The target is barrier-to-autointegration factor-like protein from Heterocephalus glaber.

Target sequence: MVTLGGPGGTKDMEPMSPGLRAFLSEPMGEKDVCWVDGVSRELAVNLVAKGFSKAYILLGQFLLMHKDEDEFQKWLIDCCGATECEARRSTTCLKEWCTCFL

Starting nanobody, numbered sequentially along the chain: QVQLQESGGGLVQAGGSLRLSCAASGTSFRILIGGWYRQAPGKEREFVAAIFDGDLTEYADSVKGRFTISRDNAKNTVYLQMNSLKPEDTAVYYCAVLSLSRSTGNLKDYWGQGTQVTVSS

Structure prediction before any mutation:
């Protein structure tokens, strides 16, 4: 039997994207929404147009939704024009921030 | 550290109005987001309204069109104007804020002790 990933092998990464690491490395403060990992230039434009110009404002929306990841992701996709990837990454970013700082 | 003082609750007849106030005090802080939550006996605390920037507000569906959240940044105070009150609005109302420490840049949430609103039929 041929095994492509030998038993007991360790993956060579514990993936935390550079953007997530950067976001978590300092206080959120009044950083622009584009600092949230997963928020592309296009998504940031849409968010700013809806009044979500700062990272803390987007965090506030997540908190209003009781940190419900599925509901928040759906809101980002349906109301803000996020791709599924952007919604997943930005939700993870805010969730991890809450774990670390709240 | 931020302390919140709620006021304006009380007993009112259905169809009436109340205005809740939440005054924040402390040193070296700024309110970034103000909000109101409520908890009826035997129920989970539920979101009522929030104000982020001067124009950006969010409301629970059950209060849209009847309640208005506002803020006065000079007084560090968040308000909830409640009109057309219904018995279903009876609850303890809690103020919550997300504040920025000016000295550290850290964000922290704070909660008030709650104020009773009772709407009689």

All structures and binding effects described here come from computation, not measurement.

The first variant makes G54E and E58Q in the nanobody's CDR2 and G105N in CDR3. G54 has no consistent contact, E58 rests against target L64, and G105 grazes target P27 and G29. The combination is predicted to boost binding greatly and becomes the parent. Q58 hydrogen-bonds to target Q61, N105 makes a backbone-to-backbone hydrogen bond with target G29, and E54 stays unengaged. The new bonds plausibly help, though no one mutation can take the credit.

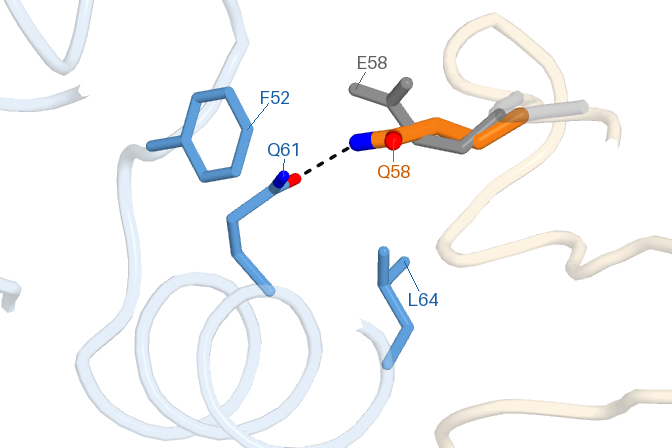
E58Q near target F52, Q61 and L64, with the old side chain gray, the new one orange and target residues blue. In every panel, a dashed line is a polar contact in that particular model; some don't hold up in repeat predictions, and the text doesn't count them.

N105T then replaces the residue whose backbone pairs with target G29. This is predicted to diminish binding, so N105 stays. T105 loses the hydrogen bond and only brushes target P27 and G29. Threonine branches at its beta carbon and may resist a backbone shape that asparagine adopts easily.

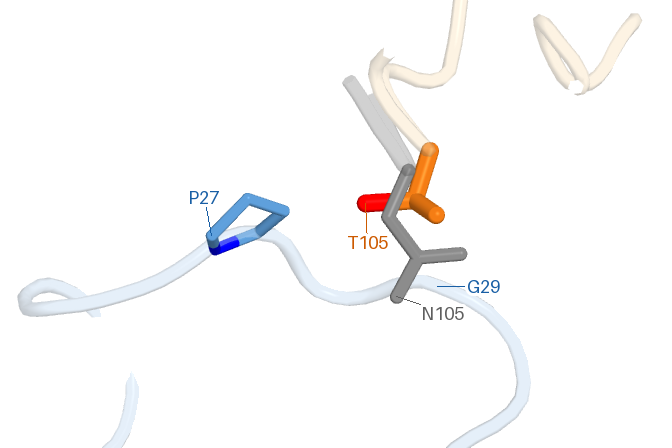
N105T beside target P27 and G29.

Next come I33L in CDR1, Q58N and N106Y. I33 lies against target Y56, Q58 bonds to target Q61, and N106 skims target P27. Together they are predicted to diminish binding sharply. The variant cannot be placed reliably on the target, so there are no new contacts to read. The shorter asparagine may fall short of Q61, but the other mutations could matter as much.

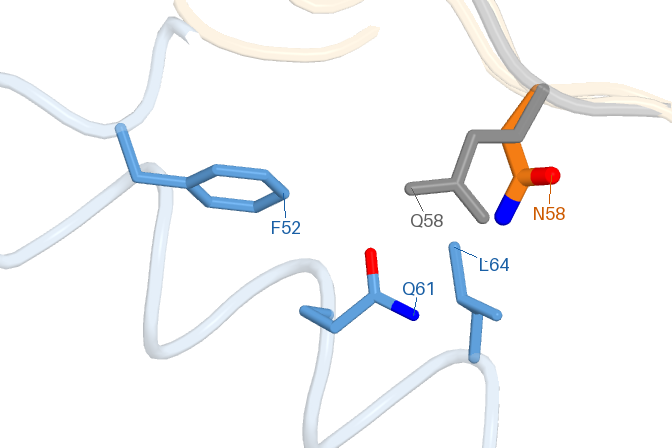
Q58N near target F52, Q61 and L64, with the variant overlaid on the parent's pose.

L107I alters a CDR3 leucine that sits against target M28 and W97. The swap is predicted to boost binding and is carried forward. I107 keeps the same partners, while nanobody L98 now meets target L59 and nanobody K108 hydrogen-bonds to the backbone of target F101. Isoleucine is similarly hydrophobic but differently branched, and it may seat the loop so that these other residues engage.

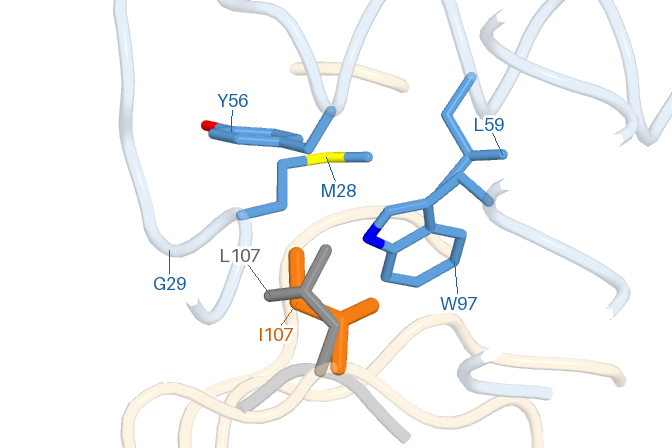
L107I among target M28, G29, Y56, L59 and W97.

Q58E, L100R and I107T change the partner of target Q61, a CDR3 leucine lying over target G29 and E30, and the isoleucine against target M28 and W97. This set is predicted to diminish binding severely, and no dependable pose emerges. Threonine offers less nonpolar surface to methionine and tryptophan, which is one possible cost, although the two new charges are also suspects.

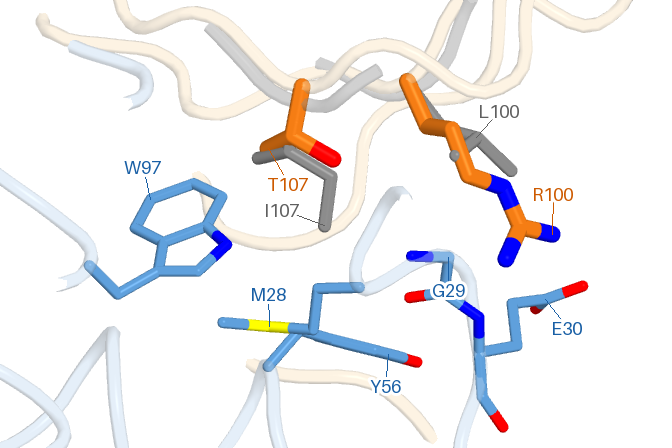
I107T and L100R near target M28, G29, E30, Y56 and W97, with the variant overlaid on the parent's pose.

Another variant combines I31L and I33V in CDR1 with F52L in CDR2. I31 has no regular partner, I33 contacts target Y56, and the nanobody's F52 covers target I57, G60, Q61 and L64. These mutations are predicted to boost binding, giving a new parent. L52 keeps target G60, Q61 and L64 and reaches the target's own F52, while nanobody D53 takes over target I57. V33 only grazes target Y56, and L31 remains free. Smaller side chains may fit this helical surface more comfortably, but their separate effects are unknown.

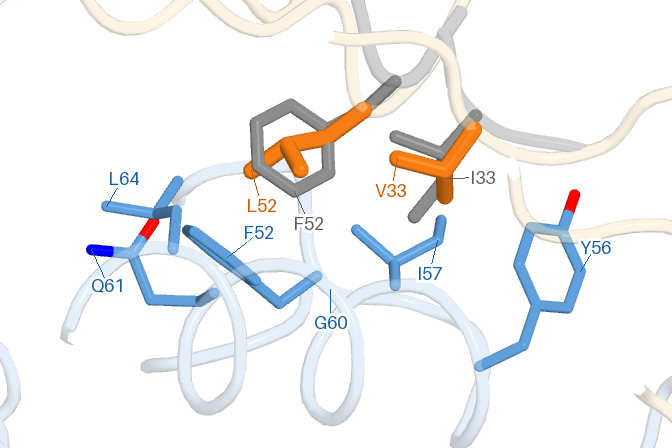
F52L and I33V with target F52, Y56, I57, G60, Q61 and L64.

R30Y, Q58V and K108V each replace a polar contact: CDR1's R30 forms a salt bridge with target E30, Q58 bonds to target Q61 while touching L64, and K108 bonds to the backbone of target F101. The trio is predicted to diminish binding greatly, leaving the pose uncertain. Tyrosine cannot form a salt bridge and valine's side chain cannot hydrogen-bond, so lost polar pairing is a likely cause.

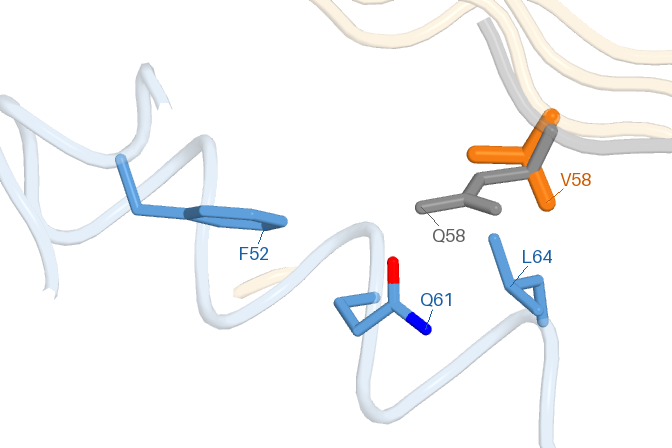
Q58V near target F52, Q61 and L64, with the variant overlaid on the parent's pose.

Within CDR3, L98I, K108L and D109E are tried together. L98 nestles against target L59 and L63, K108 bonds to target F101, and D109 brushes target L102. They are predicted to diminish binding substantially. I98 retains only L63, L108 has no lasting contact, and E109 skims target L63 and L102. Nanobody I107 picks up target Y56, apparently too little to offset the lost contact and hydrogen bond.

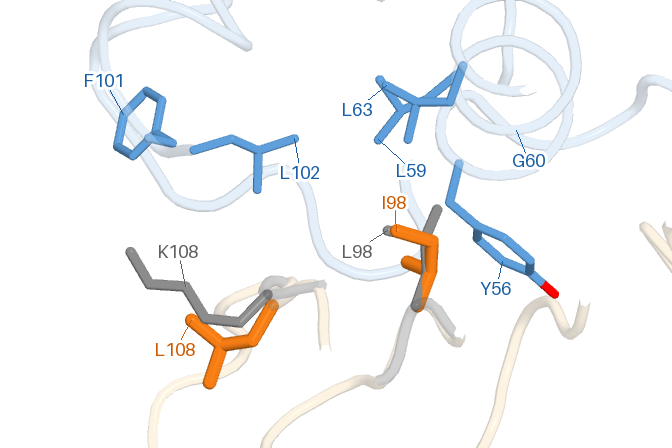
L98I and K108L with target Y56, L59, G60, L63, F101 and L102.

On its own, L32Y changes a CDR1 leucine that leans on target Y56. It is predicted to diminish binding drastically, and the variant finds no convincing placement. The likeliest reading is that a larger, rigid ring with a polar tip does not fit where leucine does.

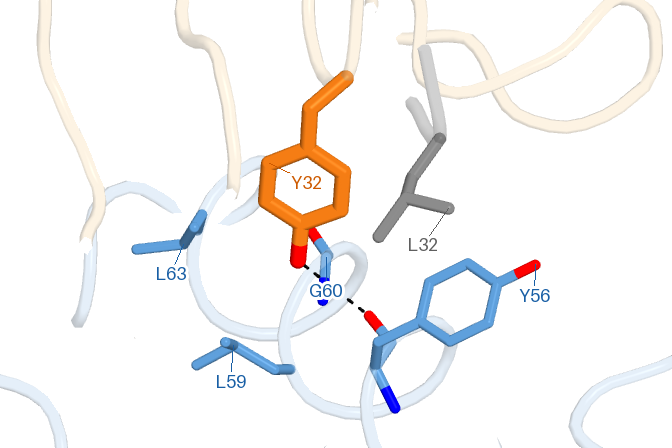
L32Y beside target Y56, L59, G60 and L63.

The next variant carries L56I in CDR2 with T104S and N105G in CDR3. L56 rests on target G51 and F52, T104 grazes target P27, and N105 both touches and bonds to target G29. Here the mutations are predicted to diminish binding heavily. I56 and S104 keep the old contacts, and G105 keeps the backbone bond but not the close packing. Nanobody A50 gains target L64, while nanobody K108 loses its bond to target F101. The losses may contribute, but they hardly explain so large a drop.

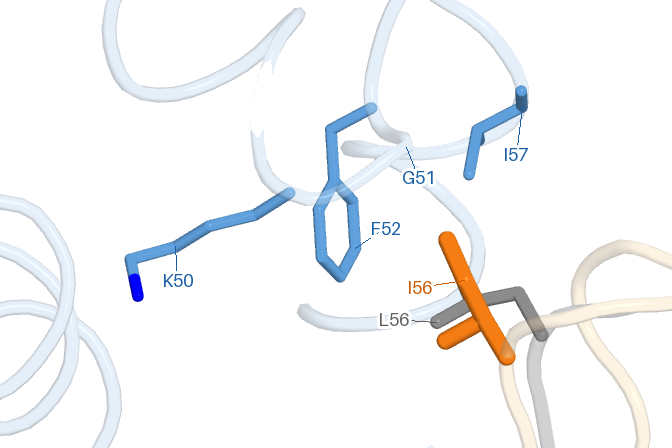
L56I near target K50, G51, F52 and I57.

L32I, L56Y and T104V alter the residues that meet target Y56, target G51 and F52, and, lightly, target P27. This combination is predicted to diminish binding greatly, and the pose shifts. I32 stays on target Y56, the new tyrosine meets target F52, Q61 and W75, and V104 loses contact. Nanobody R30, V33 and F47 gain target Y56, G60 and H66, respectively. However, nanobody F47 and L52 both leave target L64, and nanobody D53 leaves target I57. The bulky tyrosine may push the nanobody into a poorer fit.

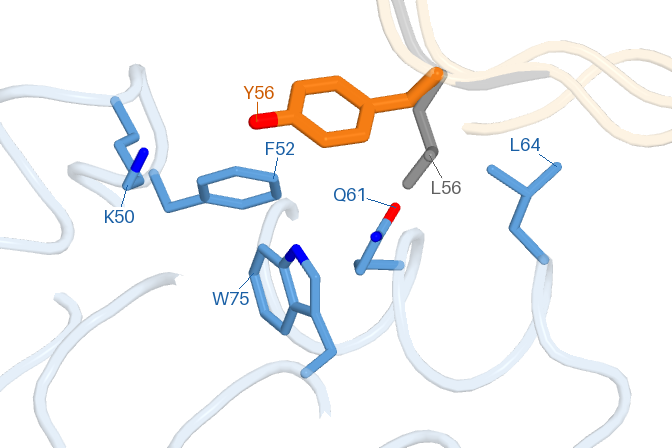
L56Y with target K50, F52, Q61, L64 and W75, with the parent overlaid on the new pose.

L98F, K108R and D109V revisit the CDR3 residues that touch target L59 and L63, bond to target F101 and brush target L102. The variant is predicted to diminish binding, despite several new contacts. F98 extends to target G60 and L64, R108 preserves the hydrogen bond, and V109 settles against L102. Nanobody framework residue Y37 touches L64 and bonds to the target backbone at L63 and L64. Meanwhile nanobody L52 and Q58 both lose L64, so the gains may come at the expense of CDR2's fit.

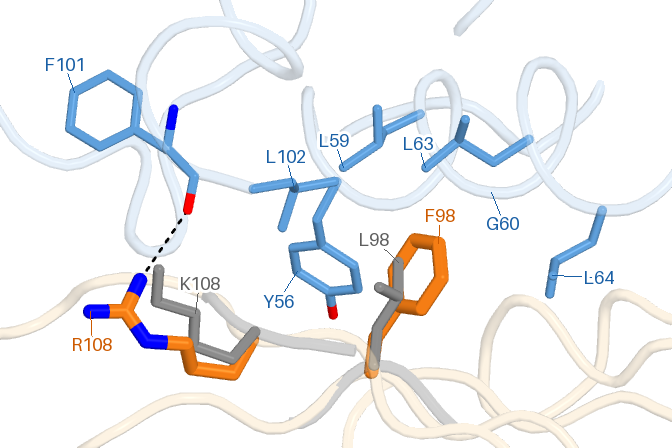
L98F and K108R with target Y56, L59, G60, L63, L64, F101 and L102.

With R30S, L100V and D109R, the residues changed are the salt-bridge partner of target E30, the leucine over target G29 and E30, and the aspartate skimming target L102. The changes are predicted to diminish binding steeply, with no trustworthy pose. Serine removes the salt bridge and valine has less reach, which could loosen the hold on this target loop. The charge reversal at 109 may also play a part.

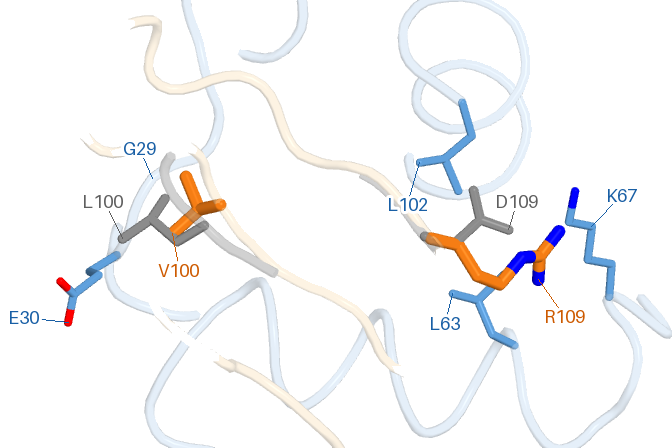
D109R and L100V near target G29, E30, L63, K67 and L102, with the variant overlaid on the parent's pose.

L56P, made alone, replaces the leucine on target G51 and F52. It is predicted to diminish binding by a wide margin. P56 has no sustained contact, although nanobody R30 and D53 now hydrogen-bond to target Y56 and nanobody A50 meets target L64. Proline probably gives up useful hydrophobic contact, and its constrained backbone may also distort CDR2.

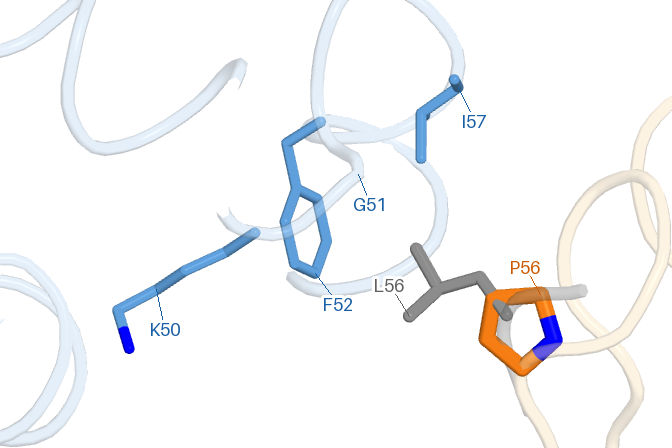
L56P near target K50, G51, F52 and I57.

V33L, L56V and L98I involve a light contact with target Y56, the contact with target G51 and F52, and the one with target L59 and L63. Jointly they are predicted to diminish binding strongly. L33 sits more firmly on Y56, V56 keeps its partners, and nanobody A50 gains target L64, but I98 again loses L59. That recurring loss suggests leucine's shape suits position 98, though the contacts explain the drop only in part.

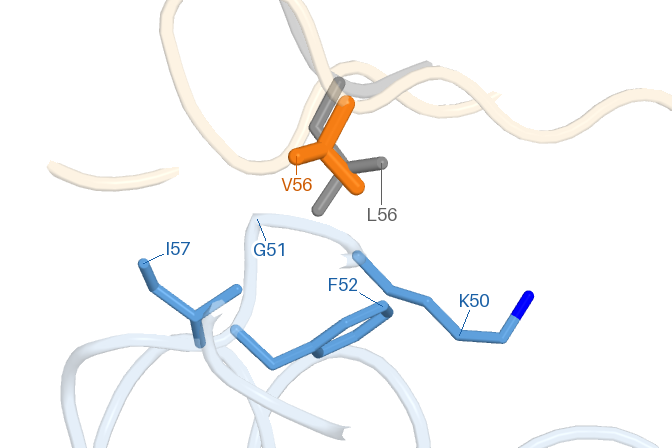
L56V near target K50, G51, F52 and I57.

V33T, Q58E and N105G change the valine grazing target Y56 and restore the starting residues opposite target Q61 and L64 and opposite target G29. This variant is predicted to diminish binding greatly and has no well-defined pose. That fits a role for Q58 and N105 in the earlier gain, but the added polarity at 33 could also be responsible.

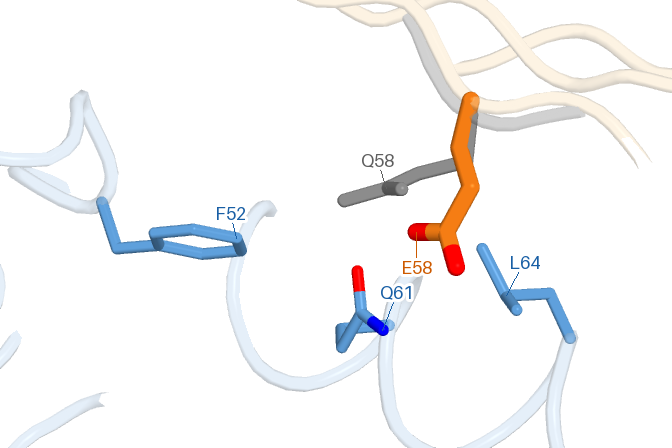
Q58E near target F52, Q61 and L64, with the variant overlaid on the parent's pose.

The best design overall is the parent that carries I31L, I33V, F52L, G54E, E58Q, G105N and L107I. Its interface is modelled with confidence, and it is predicted to bind far better than the starting nanobody.

Final sequence: QVQLQESGGGLVQAGGSLRLSCAASGTSFRLLVGGWYRQAPGKEREFVAAILDEDLTQYADSVKGRFTISRDNAKNTVYLQMNSLKPEDTAVYYCAVLSLSRSTNNIKDYWGQGTQVTVSS

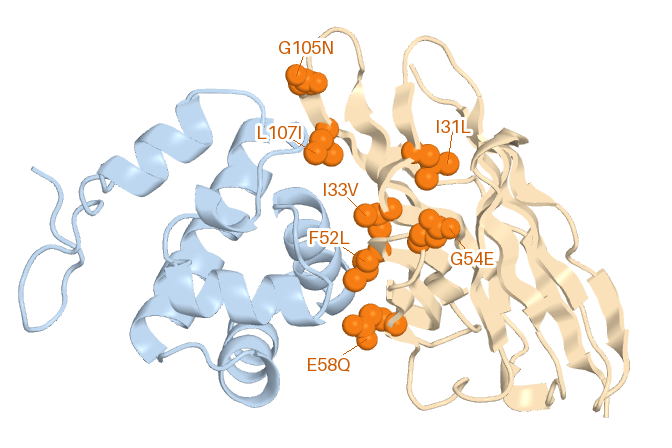
The final complex, with the target pale blue, the nanobody pale orange and side chains that differ from the start as orange spheres.

For this target, the predictions favor medium-sized aliphatic side chains on its hydrophobic surface. That means nanobody L32 on target Y56, L52 on target F52, G60, Q61 and L64, L56 on target G51 and F52, L98 on target L59 and L63, L100 over target G29 and E30, and I107 on target M28 and W97. Nanobody framework residues Y37 and F47 add aromatic contacts with target H66 and L64, and nanobody D53 lies against target I57.

The favored polar partners are a positive charge at nanobody position 30 for target E30, glutamine at 58 for target Q61, asparagine at 105 for the backbone pairing with target G29, and a long hydrogen-bond donor at 108 for the backbone of target F101. Much of this rests on combined mutations. The single mutations give the firmest guidance, favoring isoleucine over leucine at 107 and arguing against tyrosine at 32, proline at 56 and threonine at 105. The predictions also caution against stripping out the polar partners, or adding bulk that wins new contacts while pulling CDR2 off target L64.